# A minibinder against Vd2LysM

Vd2LysM is a secreted fungal LysM effector. The site on it runs from a short helix and its flanking loops to a longer loop and neighbouring strands, and the binder is a helical protein of 66 residues. None of these binders has been made or tested; every structure and binding effect is a prediction.

Target sequence: MRPDVFVLFTAFLGPAAAYRRTCSHTGKGEGWYIIRRGDNFNAVAADFCTSTNVLTEWNHISTITDNMVNTKIKVPCRWNAGKQRDCLKDQKSSNGWYHIVSGDELKDIAYDFCTTSGSLAGMNGISNPDYIKANTDIVVPCSWN

Starting binder: MREDLLAIGFTEEQVDAIEEVYEELVEEGDSAYNELKERLGLSVAQILKLKHVVYRHEERLEEEAQ

Each mutant is built from the best design so far, the incumbent, and compared with it.

## The fourth helix and its neighbours

What does L48H do to binding? It is predicted to weaken it. The binder's L48, in helix 4, rests against the target's C87 and Y98. Histidine trades Y98 for H99 as the binder shifts, and binder Q66 loses its hydrogen bond to target N70. A polar ring probably suits this patch less well.

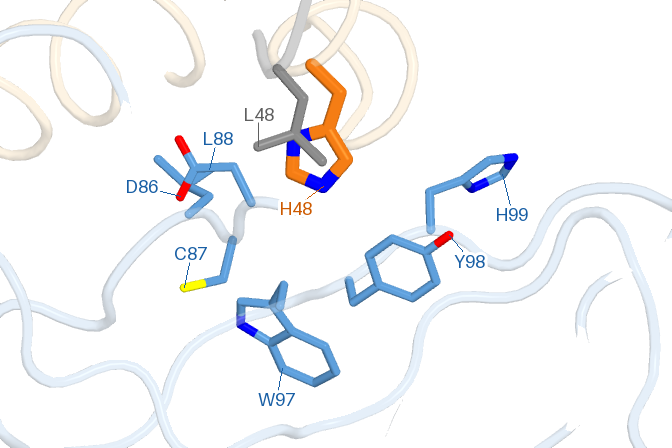
L48H near target C87, Y98 and H99, with the old side chain gray, the new one orange and target residues blue. Each close-up shows one of several predicted models, with close polar atoms joined by dashes; the text follows the consensus of the predictions, so the two can differ.

Should we prioritize V44I with Y55R? Yes; predicted binding rises, and this becomes the incumbent. Isoleucine, one carbon larger, keeps the target's W97 and D137 and adds L88 and H99. Arginine still touches target Y19 and T22 but loses the hydrogen bond to T22. The binder shifts, bringing its Y33 onto target A18. Neither replacement can claim the gain alone.

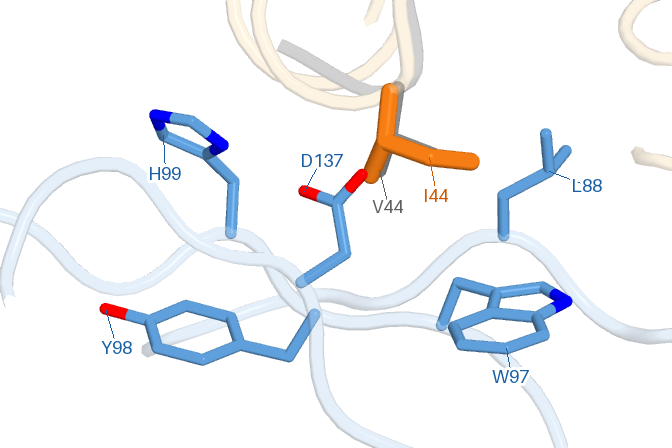
V44I among target L88, W97, H99 and D137.

What is L25I likely to do? Likely enhance binding, so it is carried forward. Either side chain, in helix 2, only grazes the target's A18. The binder's neighbouring V26 now meets target P15, which suggests an indirect effect.

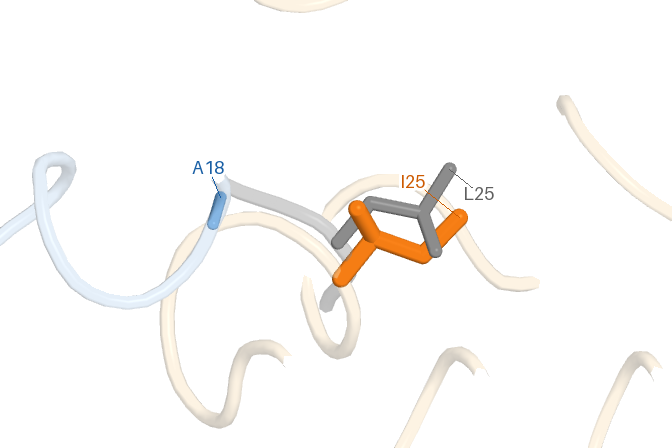
L25I beside target A18.

What's the verdict on D30E with A45S? Unfavourable, with weaker predicted binding. In helix 3, the longer glutamate keeps its hydrogen bond to the backbone of target K89 but loses the L88 contact and a hydrogen bond to N145. Serine touches target H99 as alanine did. Either could contribute.

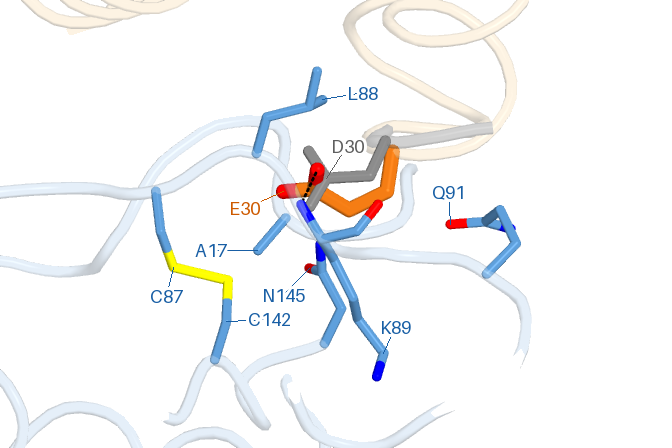
D30E near target L88, K89 and N145.

What do R55A and E62W do to binding? They strengthen it in the model, and both join the incumbent. Alanine retains the contact with target Y19. Tryptophan gives up a salt bridge to target R36 but lies against R36 and I34 and hydrogen-bonds to N70. Meanwhile the binder's E59 pairs with R36 and hydrogen-bonds to Y19.

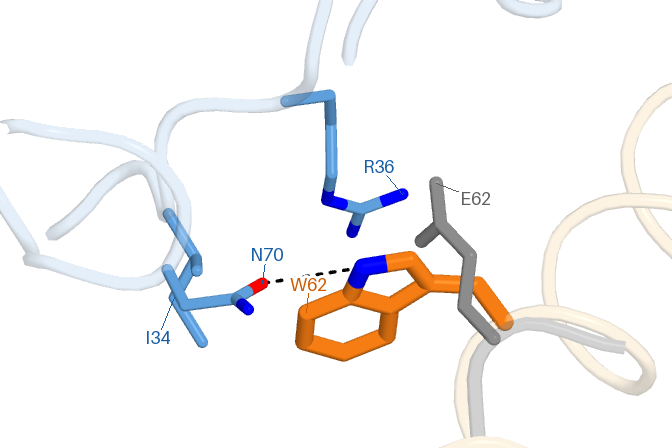
E62W with target I34, R36 and N70.

## Along the face of helix 4

Is I44P with E58S worth prioritizing? No; predicted binding falls sharply. Proline loses the target's L88 and W97, keeping only D137, and serine keeps Y19 but loses P15. Both smaller residues cover less of the target, which may explain the drop.

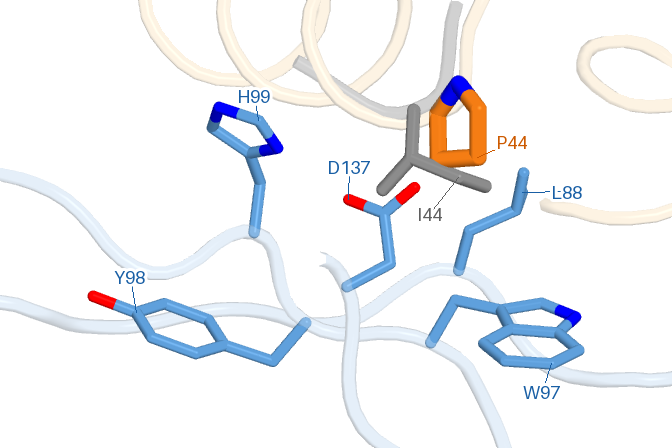
I44P near target L88, W97 and D137.

What are K51Q and E58Q likely to do? Likely diminish binding. Q51 preserves lysine's hydrogen bond to the backbone of target C87 but, being uncharged, forfeits the salt bridge to D86. Q58 loses target P15. The missing charge pair is a plausible cause, though it is not isolated.

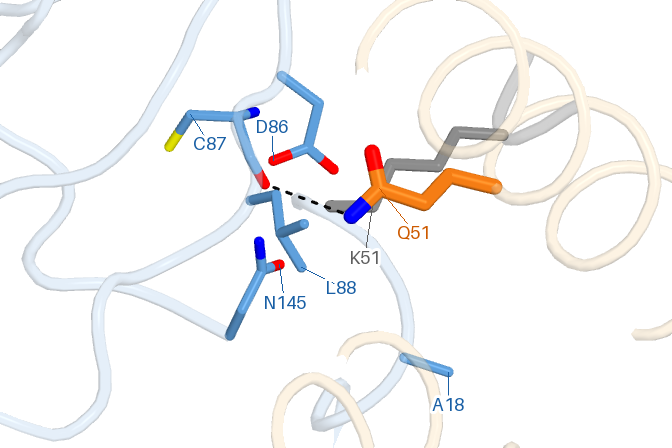
K51Q near target D86 and C87.

How do V26Q and L48Y fare? Very unfavourably, with much weaker predicted binding. Glutamine leaves the target's P15 and only brushes L13 and A17. Leucine touched target C87, Y98 and H99, whereas tyrosine reaches only Y98, perhaps because its rigid ring cannot settle between them.

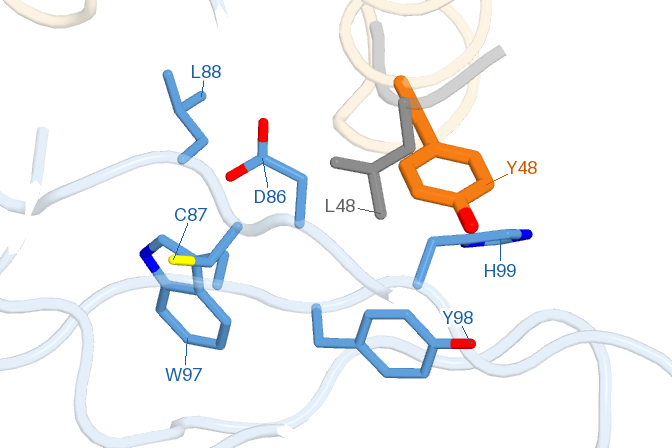
L48Y among target C87, Y98 and H99.

What do A45L and E58L do to binding? They are expected to weaken it. L45 finds no partner beyond the target's H99, and L58 loses P15. The binder shifts, separating its L48 from H99 and its W62 from I34. Here added hydrophobic bulk accompanies a looser fit.

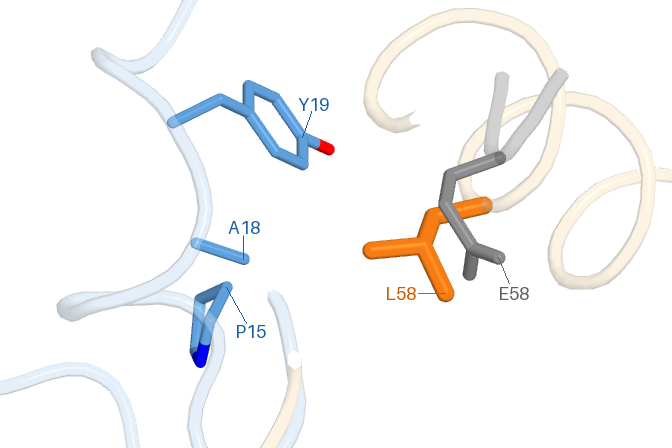
E58L near target P15 and Y19.

Should we prioritize L48Y with E59S? No; computed binding falls steeply. Tyrosine gains a hydrogen bond to the backbone of target D86 but again loses C87 and H99. Serine has no lasting contact, surrendering glutamate's bonds to target Y19 and R36. Two poor results now cast suspicion on Y48, although it never appears alone.

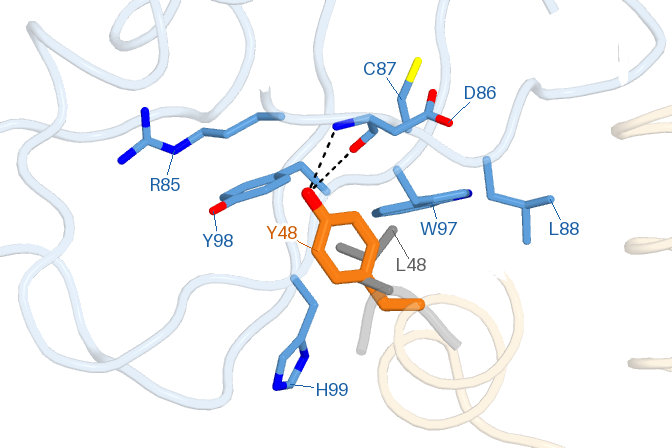
L48Y near target D86, C87, Y98 and H99.

What is W62E alone likely to do? Likely diminish binding. Glutamate still touches the target's R36 but loses I34 and N70, and the binder's E59 abandons Y19 and R36 for T22. This reversal isolates tryptophan's value: its broad ring appears to cover the surface while helping E59 stay in place.

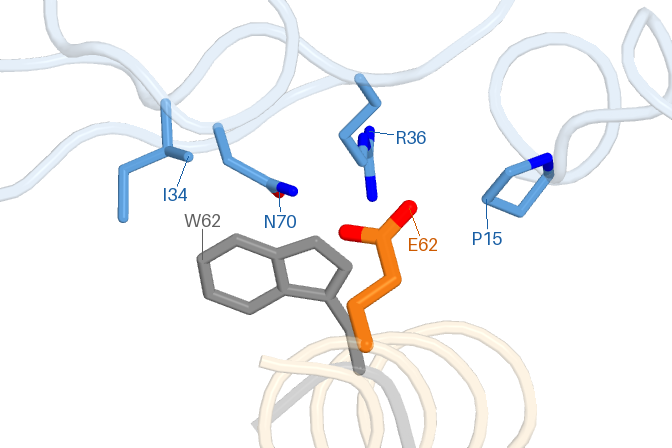
W62E with target I34, R36 and N70.

What's the verdict on I47F? Strongly unfavourable for predicted binding. Phenylalanine touches the target's L88 as isoleucine did, but the binder's D30 and N34 both lose L88, and N34 loses its hydrogen bond to the K89 backbone. The ring seems to crowd helix 3 away from this loop.

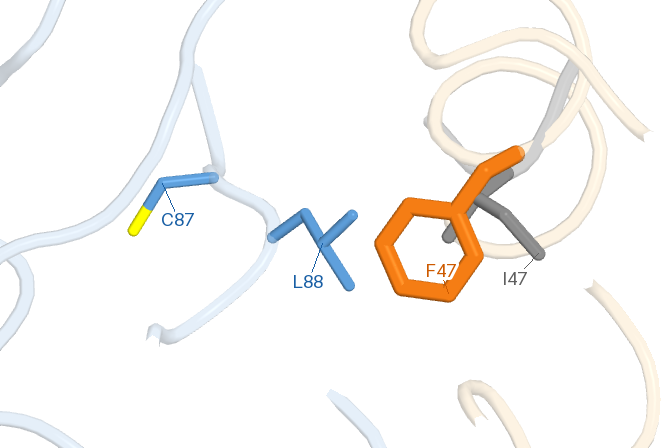
I47F beside target C87 and L88.

What does A45T do to binding? It is predicted to weaken it. Threonine keeps the contact with target H99 and even adds a hydrogen bond, so the contacts do not explain the loss. Serine and leucine also appeared here in weaker mutants, hinting that the position prefers a very small side chain.

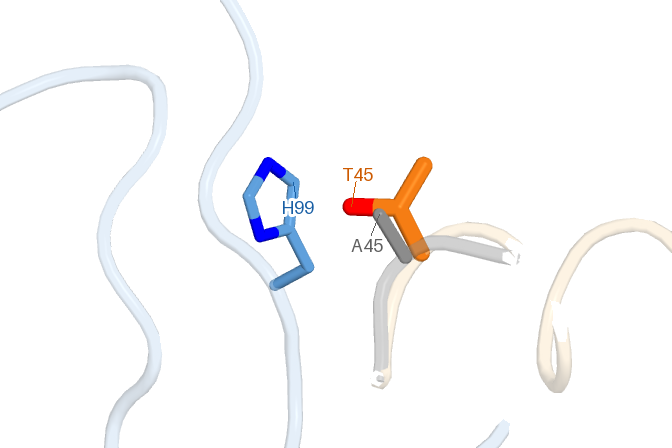
A45T beside target H99.

Does E59R with W62E deserve priority? No; predicted binding drops. Arginine loses glutamate's bonds to the target's Y19 and R36 and brings a positive charge near another. E62 forms its own salt bridge to R36 but lacks tryptophan's contacts with I34 and N70. Since W62E is costly by itself, arginine's share is unclear.

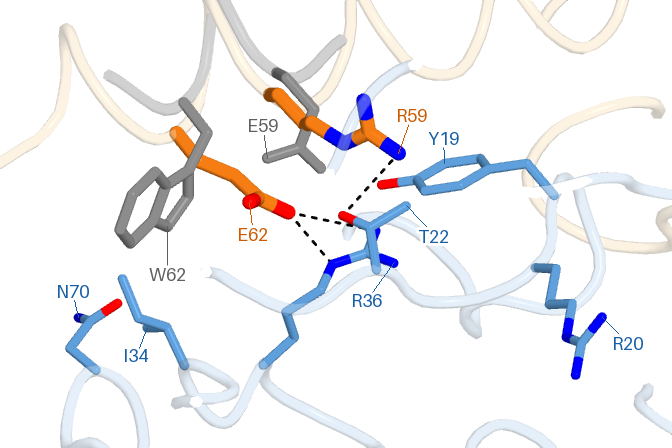
E59R and W62E near target Y19, I34, R36 and N70.

## Helices 3 and 4 and the binder's tail

What are L48N and Q66M likely to do? Likely diminish binding a great deal. Asparagine exchanges leucine's snug fit against target C87, Y98 and H99 for a hydrogen bond to the H99 backbone. At the binder's tip, methionine skims target N70 as glutamine did. Position 48 is therefore the likelier cause.

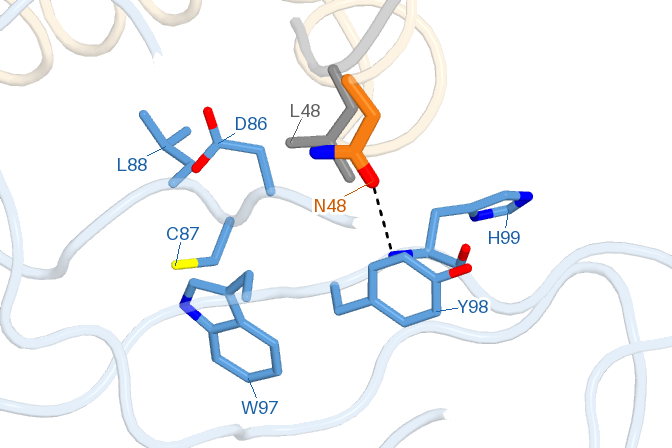
L48N among target C87, Y98 and H99.

Where do K51M and A55Y leave us? With weaker predicted binding. Methionine lies against the target's D86, C87 and L88 but can make neither lysine's salt bridge nor its hydrogen bond. Tyrosine keeps target Y19 and adds a hydrogen bond to T22. As with K51Q, losing the charge may matter, but the partner replacement clouds the reading.

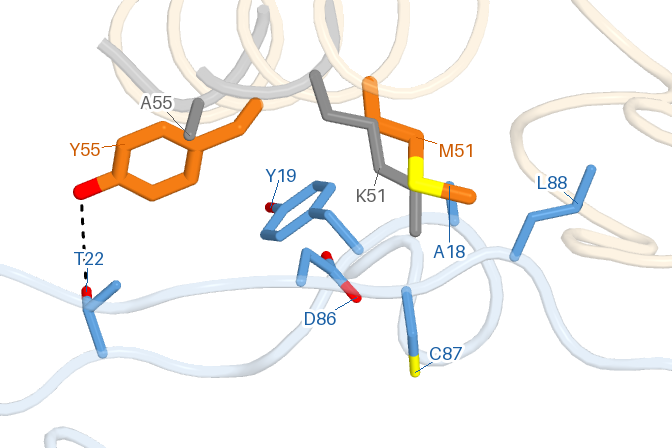
K51M and A55Y near target Y19, T22, D86 and C87.

What do K37Q and Q66L do to binding? They weaken it in the model. Q37, in helix 3, largely withdraws from the target's L88, as does the binder's N34, and binder V26 loses P15. Leucine gains contact with target N70, apparently too little to compensate.

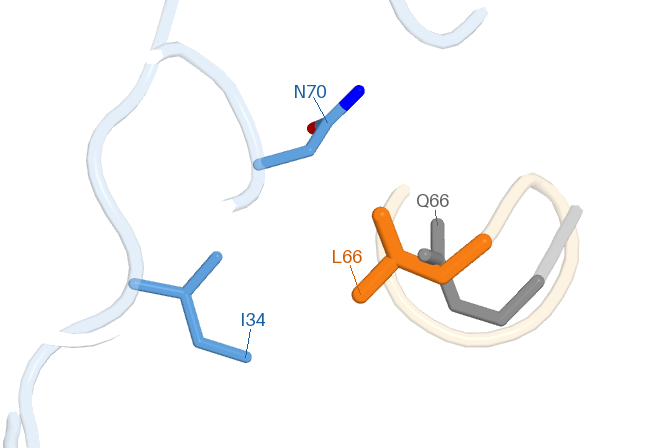
Q66L near target I34 and N70.

Should we prioritize S31D with K37E? No; predicted binding falls sharply, and the binder docks differently. S31 hydrogen-bonded to target Q91 and K37 leaned on L88. Now D31 pairs with target R36 and E37 hydrogen-bonds to Y19. The extra negative charge may draw helix 3 away from its usual loop.

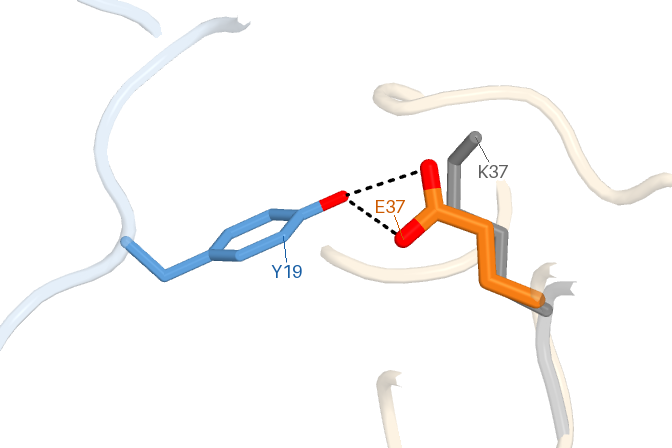
K37E near target Y19, with the old binder laid onto the new pose.

What are I44V and A45L likely to do? Likely diminish binding greatly. I44 touched the target's L88, W97 and D137, and A45 touched H99, but this mutant cannot be placed reliably, so its contacts are unknown. Each new residue appeared earlier in a docked design; shrinking one position while enlarging its neighbour may be the difficulty.

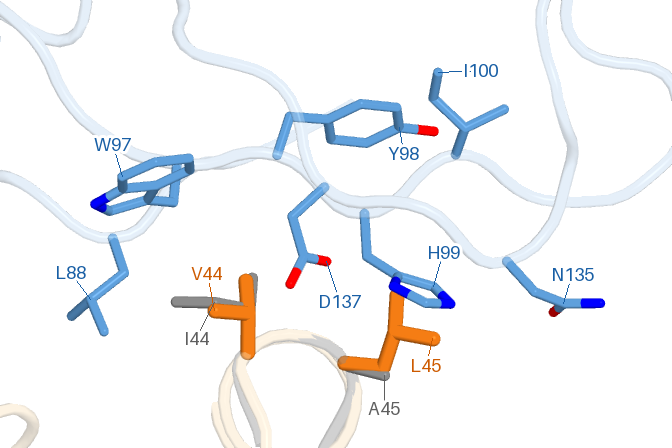
I44V and A45L near target L88, W97, H99 and D137, with the mutant laid onto the incumbent's pose.

## What the target asks of a binder

The best design is the incumbent established by R55A and E62W. It differs from the start by L25I, V44I, Y55A and E62W, has a confidently modelled interface, and is predicted to bind far better.

Final binder: MREDLLAIGFTEEQVDAIEEVYEEIVEEGDSAYNELKERLGLSIAQILKLKHVVARHEERLWEEAQ

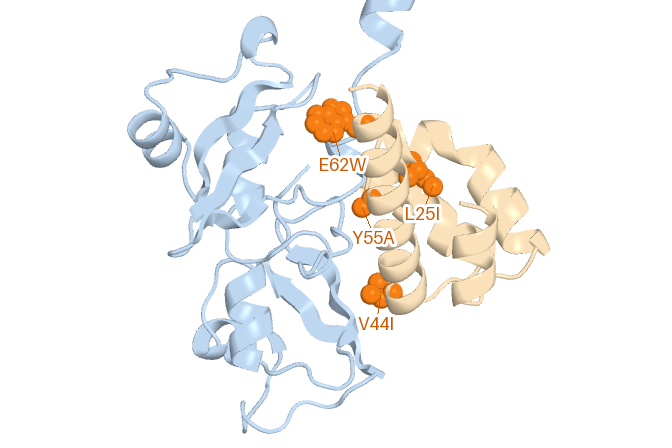
The final complex, with the target pale blue, the binder pale orange and side chains that differ from the start as orange spheres.

The predictions favor medium-sized aliphatic side chains at the centre: binder I44, I47 and L48 against the target's L88, W97, C87 and Y98, with a small A45 facing H99. Around them, they favor keeping D30 and N34 on the target's K89 backbone, S31 on Q91 and K37 on L88, along with the charge pairs from binder K51 to target D86 and binder E59 to target R36. Several of these preferences rest only on paired replacements.

Single replacements support isoleucine at binder position 25, probably acting indirectly, and tryptophan at 62, spanning the target's I34, R36 and N70. Alanine appears sufficient at 55.

The predictions argue against rings at binder positions 47 and 48, polar residues at 48, proline at 44, larger side chains at 45, and acidic residues placed together at 31 and 37. On this surface, a new hydrogen bond is not expected to repay the loss of a close hydrophobic fit.